# Tuning a minibinder against an S-phase kinase-associated protein

The target is an S-phase kinase-associated protein from asterids.

Target sequence: MSSSKTIVLRSSDGETFVVDEVVAVESQTIKHMIEDGCADTSIPLPNVTSKILSKVIEYCKKHVETPNSDERSLKRILNPLILTL

Starting minibinder: SEKEKIAEKIIEAIINRLKKRLEEVKKSGSLRAKYTFIFDIIVSTAYFEKRVKKKAKISEEDLERFIERLRKRLKKLLEELKKN

Predicted structure:
């Protein structure tokens, strides 16, 4: 099977995240970047560490896979993220 | 200047879209809406940089100044989210 299209994100501490496009477009901004031709190369995210970015990506993956997942467990991921922003 | 006008137009477009998303978060109370809003905030400066570079030749000094202006506005939106 041919691979699906991916988006490459790079955290402030240098970690690279290769993310399926289906997951990445949970961000409307990334969707706009794709439409504008601004997502061909890696997207540096200098304002977010790999620890935080991995949590965001983890949530988006879970939502794409299981749209009705338990919101209580997801709050445990999000509340620390909000505090560190 | 013409570069300032271009940069400010892009900043305003980004902020206006995020304000609409924030209103959706406040209205729904949805964890998904909050989470995707945070994702949008995280990627906004990268989008701004790529967008402005396509439209104008901007010195590194000016780019940093515009990015800092955008960051301040993004921080205000995050503070509004935290109040909710």
């Amino acid at each position: 099977m041919s691979s699906s299209k991916t988006i490459v994100l790079r955290s402030s501490d240098g970690e690279t995240f290769v993310v399926d496009e289906v997951v990445a477009v949970e961000s409307q901004t990334i969707k706009h970047m794709i439409e504008d031709g601004c997502a061909d190369t890696s997207i540096p995210l200098p304002n977010v560490t790999s620890k935080i970015l991995s949590k965001v990506i983890e949530y988006c993956k879970k939502h794409v896979e299981t749209p009705n997942s338990d919101e209580r467990s997801l709050k445990r991921i999000l509340n620390p993220l909000i505090l560190t922003l | 200047s013409e570069k300032e006008k271009i940069a400010e137009k892009i900043i305003e477009a980004i902020i206006n879209r995020l304000k609409k998303r924030l209103e959706e978060v406040k209205k729904s109370g949805s964890l998904r809406a909050k989470y995707t809003f945070i994702f949008d905030i995280i990627v906004s400066t990268a989008y701004f940089e790529k967008r402005v570079k396509k439209k104008a030749k901007i010195s590194e000094e000016d780019l940093e100044r515009f990015i800092e202006r955008l960051r301040k506005r993004l921080k205000k939106l995050l503070e509004e989210l935290k109040k909710n």

Every structure and effect described here is a computational prediction, not a measurement.

## Along the binder's second helix

Q: Do L31M, F39K and V43F together favour or disfavour binding?

A: They are predicted to disfavour it strongly. Binder F39 sits among the target's L9, A24, S27, I30, V56 and C60, a largely nonpolar pocket, and lysine gives that up for a salt bridge to target E26. M31 keeps leucine's partners, while F43 keeps valine's and adds target S27. The vacated pocket is a plausible cause, but the changes cannot be separated here.

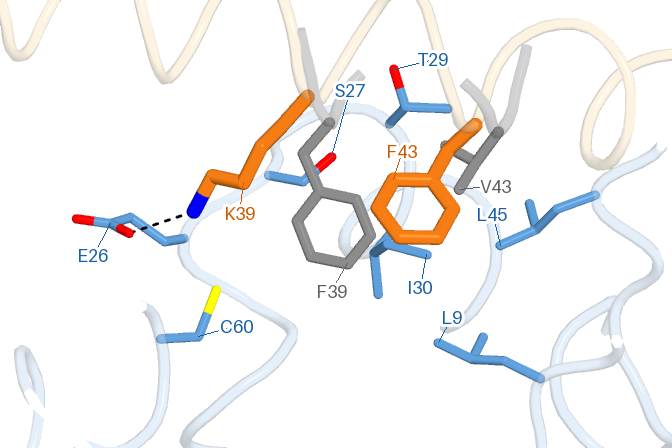
F39K and V43F near target L9, E26, I30 and L45, with old side chains gray, new ones orange and target residues blue. Here and below, any dashes link polar atoms that lie close in one sampled model; the text counts only contacts that most of the models share.

Q: Does Y47K give better affinity than the running best, still the starting design?

A: No, predicted affinity is about equal. Lysine lies against target T29 and M33 as tyrosine does, and hydrogen-bonds to target H32 instead of D36. Its long carbon chain and polar tip may cover both of tyrosine's jobs. Y47 stays.

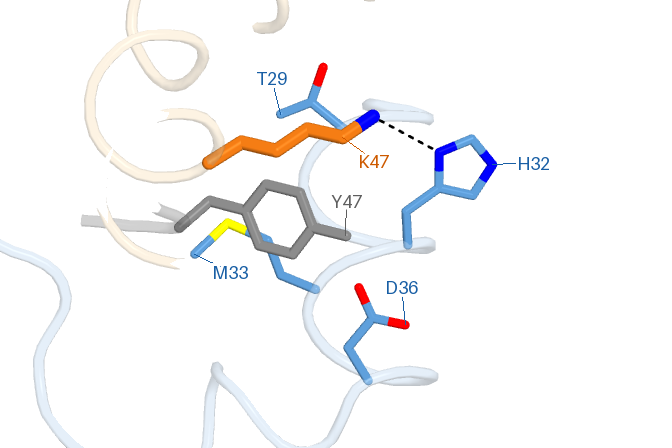
Y47K with target T29, H32, M33 and D36.

Q: Quick check on K50R: gain, loss or wash?

A: A predicted gain. Binder K50 rests against target M33 and C38 and hydrogen-bonds to T41. Arginine keeps that bond, trades M33 for I43, and adds hydrogen bonds to the backbone of target C38, T41 and S42. Its broad, donor-rich tip probably suits the exposed carbonyls of this loop. K50R joins the running best.

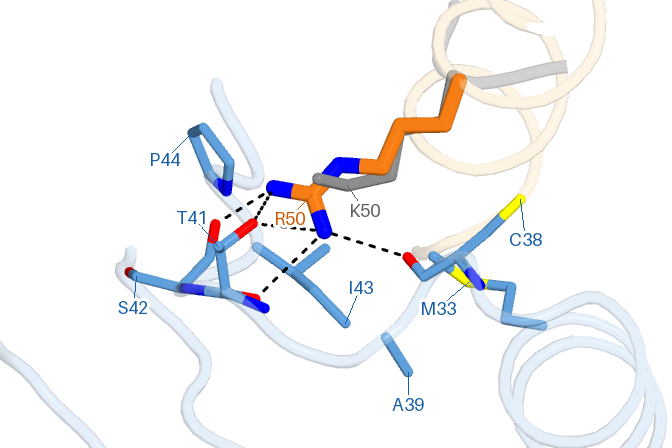
K50R beside target M33, C38, T41, S42 and I43.

Q: Is the variant with R32W, F39K and A46R predicted to be the better binder?

A: No, it is predicted to be far worse. W32 lies against target E26, Y59, H63 and L74 but cannot make arginine's salt bridge to E26. K39 only grazes the pocket that phenylalanine fills, and R46 reaches target P44, which alanine hardly meets. F39K is again a suspect, though again it has company.

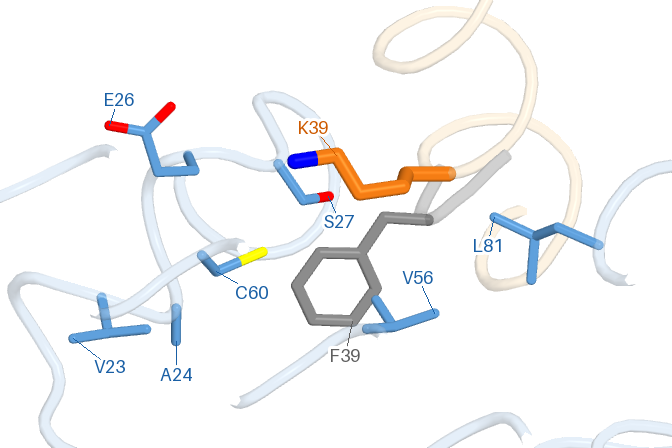
F39K with target A24, E26, S27, V56 and C60.

## The target's helices around Y59 and L74

Q: Does Y35F favour or disfavour binding?

A: It is predicted to do neither. Without the hydroxyl, the binder's ring keeps target Y59 and C60 and swaps H63 and L78 for V56, L74, I77 and L81. Meanwhile binder F39 slips away from target L9 and A24, which may offset the new nonpolar packing. Y35 stays.

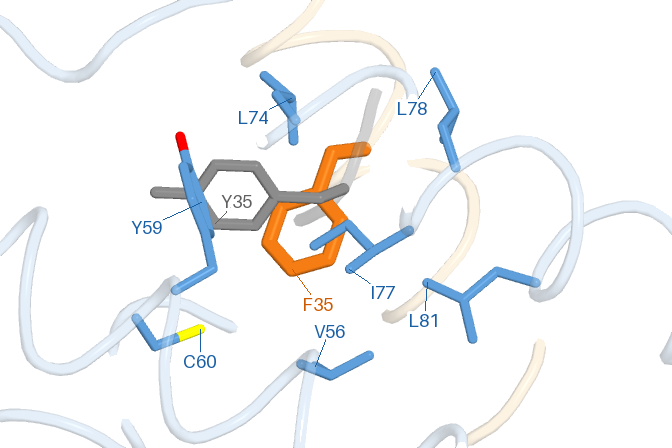
Y35F among target V56, Y59, C60, L74, I77 and L81.

Q: Does L31I improve affinity over the running best?

A: No, the computed affinity is about the same. In the first turns of the binder's second helix, isoleucine meets the same target residues as leucine: E71, L74, K75 and L78. This patch seems indifferent to where the side chain branches.

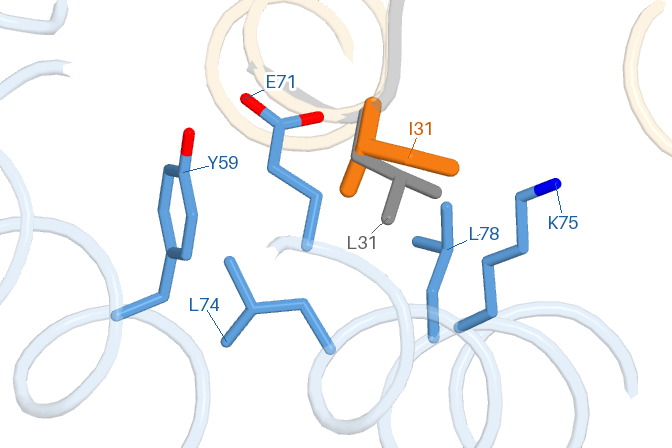
L31I facing target E71, L74, K75 and L78.

Q: And L31F: gain, loss or wash?

A: A predicted wash. The ring keeps target E71 and L74 and picks up Y59, but leaves K75 and L78. The site appears to accept extra bulk without rewarding it, and L31 stays.

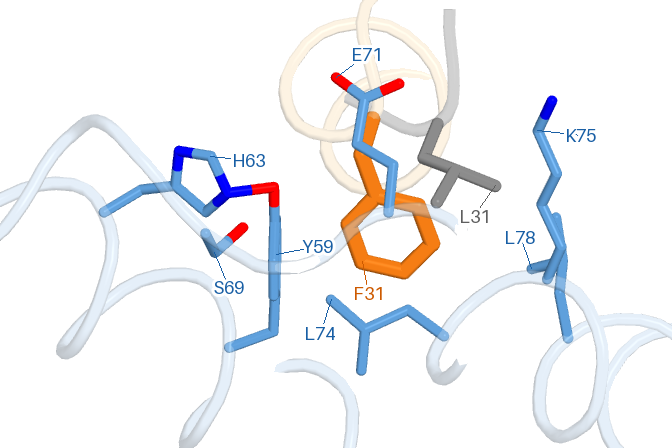
L31F near target Y59, E71, L74, K75 and L78.

## The pocket by target I30 and its neighbours

Q: Is the variant with F39D, V43I and L81Y predicted to bind better?

A: No, it is predicted to be comparable. D39 exchanges the pocket packing for contact and a hydrogen bond with target S27. I43 keeps target T29 and I30 but loses L45. On the binder's third helix, Y81 settles against target I82, which leucine only brushes. The other changes may compensate for D39, but evidently a charged residue there is not always costly. None of them is kept.

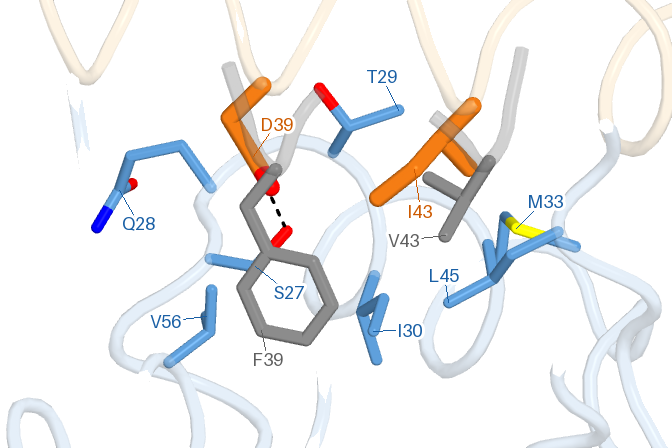
F39D and V43I with target S27, T29, I30 and L45.

Q: Does F39Y favour or disfavour binding?

A: It is predicted to disfavour it. Tyrosine keeps target S27, I30, V56 and C60, reaches E26 and hydrogen-bonds to the A24 backbone, but no longer packs against L9 or A24. The added hydroxyl may make the ring too long for the pocket, at a cost the new bond does not repay.

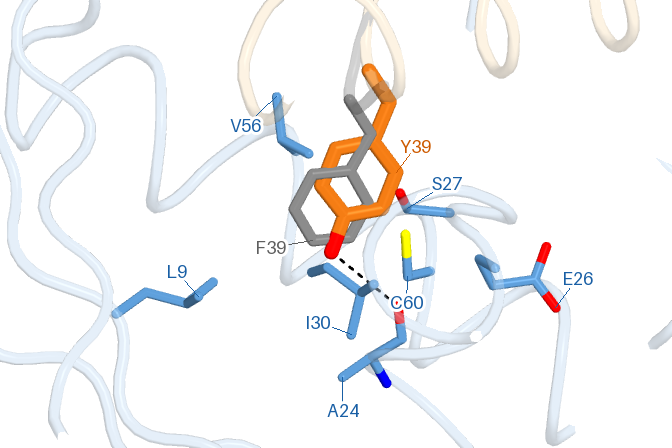
F39Y among target L9, A24, S27, I30, V56 and C60.

Q: Does I38L give better affinity than the running best?

A: No, about equal affinity is expected. Binder I38 touches target I82 and L85, whereas leucine meets target L78. One nonpolar contact surface replaces another, apparently an even trade, so I38 stays.

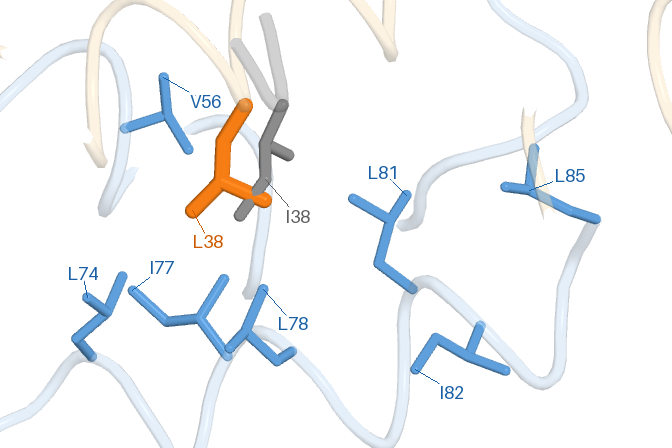
I38L near target L78, I82 and L85.

Q: F39Y, T45V and R71F together: gain, loss or wash?

A: A large predicted loss. Y39 again bonds to the backbone of target A24 and loses L9. V45 just brushes target P46, where threonine has no lasting contact. On the binder's third helix, F71 meets target N47 and L85, while arginine only skims P46. F39Y is unfavourable alone and probably contributes, but the contacts do not explain the larger drop.

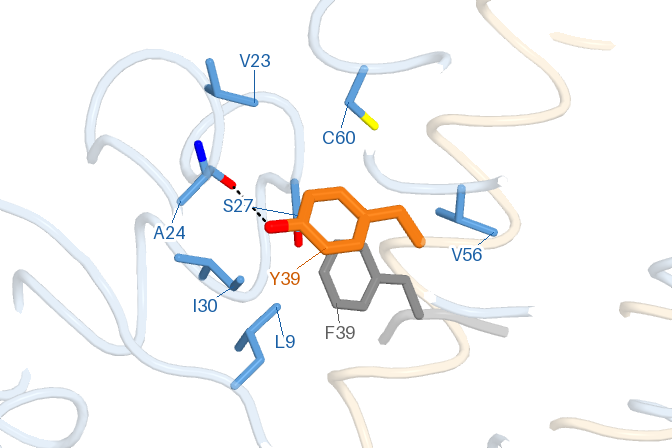
F39Y with target L9, V23, A24, I30 and C60.

## The binder's third helix

Q: Is the R73E variant predicted to be the better binder?

A: Yes, it is predicted to be better. Neither residue at binder position 73 makes lasting contact with the target, so direct contacts do not explain this. Elsewhere, binder R17 gains a hydrogen bond to target H32. Reversing a charge on this lysine- and arginine-rich helix might steady the binder, but that is conjecture. R73E is carried forward.

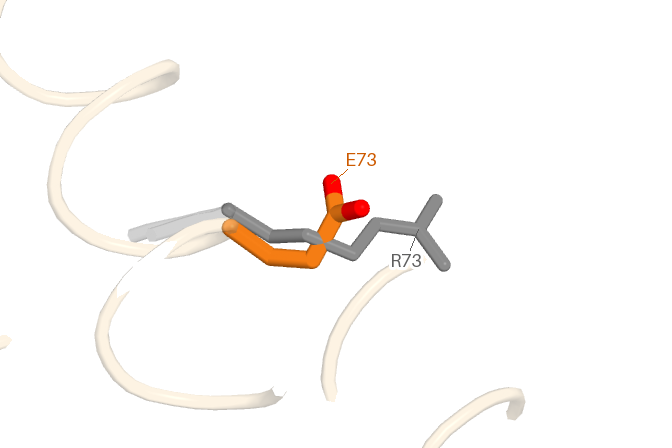
R73E, with no target residue near enough to be drawn.

## Polar contacts around the rim

Q: Does D40E favour or disfavour binding?

A: Neither, according to the prediction. Binder D40 hydrogen-bonds to target S27 and T29 and to the backbone of Q28 and T29, as aspartate often does at the start of a helix. The longer glutamate stays against S27 and T29 but bonds only to S27. The contacts do not show why this costs so little. D40 stays.

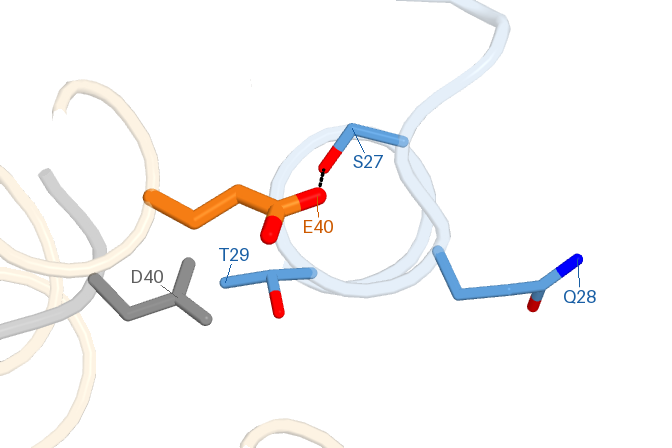
D40E beside target S27, Q28 and T29.

Q: Does R32N give better affinity than the running best?

A: No, the modelled affinity is about equal. Asparagine loses the salt bridge to target E26 but keeps the packing and hydrogen bonds with target Y59 and H63. That suggests the salt bridge is dispensable while those contacts hold. R32 stays.

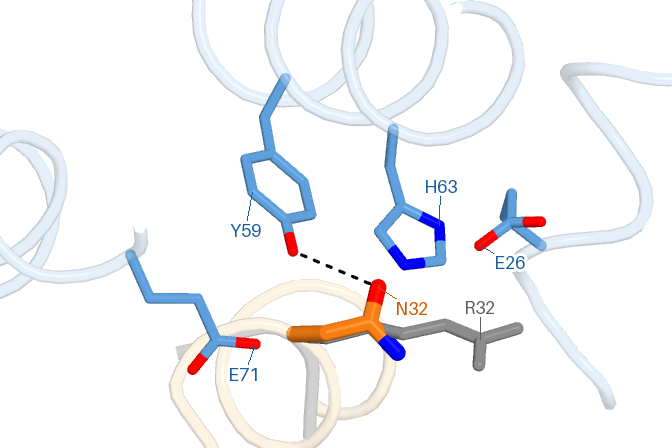
R32N with target E26, Y59, H63 and E71.

Q: Quick check on K54H: gain, loss or wash?

A: A predicted loss. Binder K54 lies along target G37 and C38, and histidine keeps only C38. Binder R17 also loses its hydrogen bond to target H32. Lysine's reach may suit this loop, as may its positive charge near target D36.

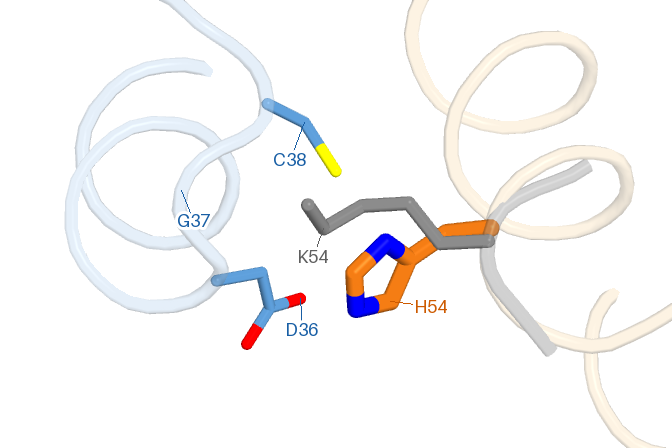
K54H next to target D36, G37 and C38.

## The nonpolar centre

Q: Is the variant with Y35M, I38V and F39L predicted to be the better binder?

A: Yes, better binding is predicted. M35 keeps target V56 and Y59 and trades L78 for L74 and I77. V38 meets target V56 in place of I82 and L85. L39 keeps target S27, I30 and C60 while releasing L9, A24 and V56. Binder R32 also gains a hydrogen bond to the backbone of target C60. Slimmer nonpolar side chains may let the helix seat more comfortably, though no single change can take the credit. All three enter the running best.

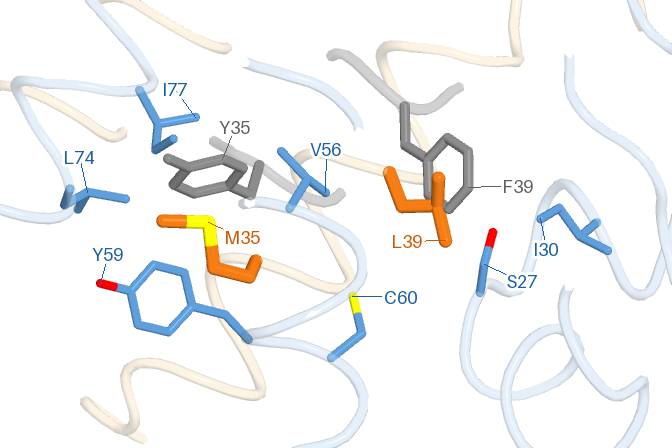
F39L and Y35M among target I30, V56, Y59, C60, L74 and I77.

## The target's surface from T29 to C38

Q: Does R51Y favour or disfavour binding?

A: It is predicted to do neither. Tyrosine gives up the binder's salt bridge to target D36, but still rests against D36 and also reaches C38. The extra packing may balance the lost charge pair. R51 stays.

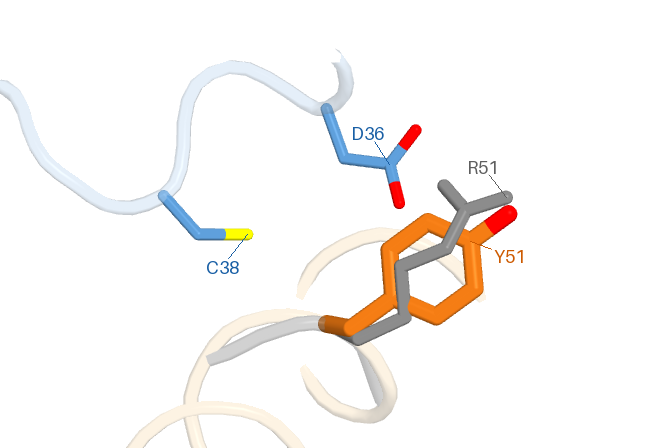
R51Y with target D36 and C38.

Q: Does S44Y give better affinity than the running best?

A: No, predicted affinity is much poorer. Binder S44 hardly reaches target T29, while tyrosine presses against it. Other contacts disappear: binder L39 with target S27, binder R51 packing with target D36, and binder K54 packing with target G37. The ring may act as a wedge that shifts the helix.

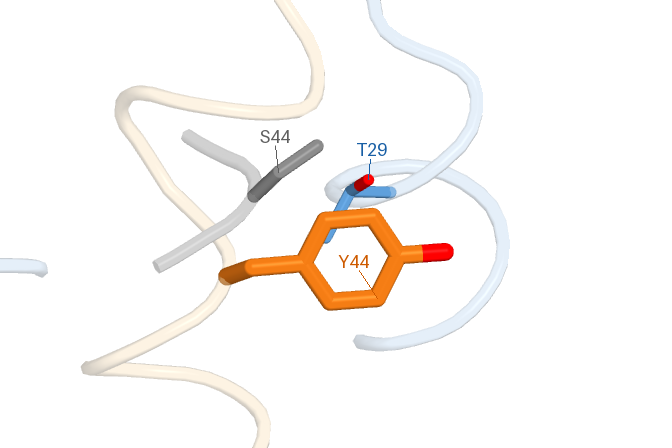
S44Y beside target T29.

## What this target wants

The best design overall carries Y35M, I38V, F39L, K50R and R73E. It is predicted to bind far better than the starting design, with a confidently modelled interface.

Final sequence: SEKEKIAEKIIEAIINRLKKRLEEVKKSGSLRAKMTFVLDIIVSTAYFERRVKKKAKISEEDLERFIERLRKELKKLLEELKKN

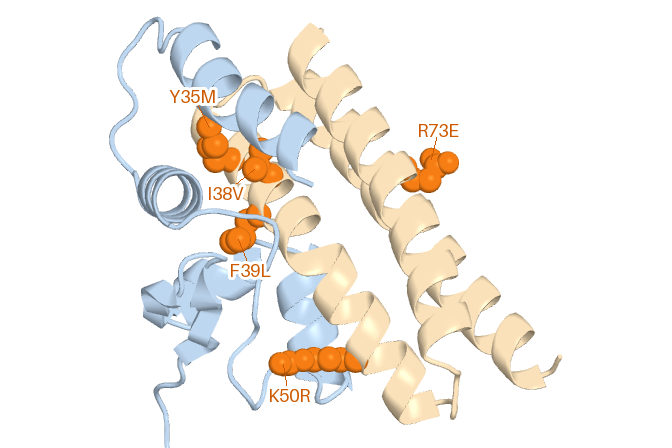
The final complex, with the target pale blue, the binder pale orange and side chains that differ from the start as orange spheres.

The predictions favour a binder whose second helix lays nonpolar side chains across target I30, L45, V56, Y59, C60, L74 and I77. Binder M35, V38, L39, I42 and V43 supply that centre, with the first three favoured as a set. The third helix adds contacts with the target's stretch from L74 to L85.

Around the centre, the predictions favour arginine at binder position 50 to bond with the target's C38 to S42 loop, and lysine over histidine at 54. Binder D40 and Y47 supply further hydrogen bonds, although glutamate and lysine, respectively, do about as well. Binder position 31 accepts varied nonpolar shapes, and the salt bridges from 32 and 51 each look replaceable. Away from the interface, glutamate is favoured over arginine at 73.

The predictions argue against a bulky ring at binder position 44 and tyrosine at 39. Lysine at 39 also looks risky, though it appears only alongside other changes, and aspartate there is tolerated in one combination.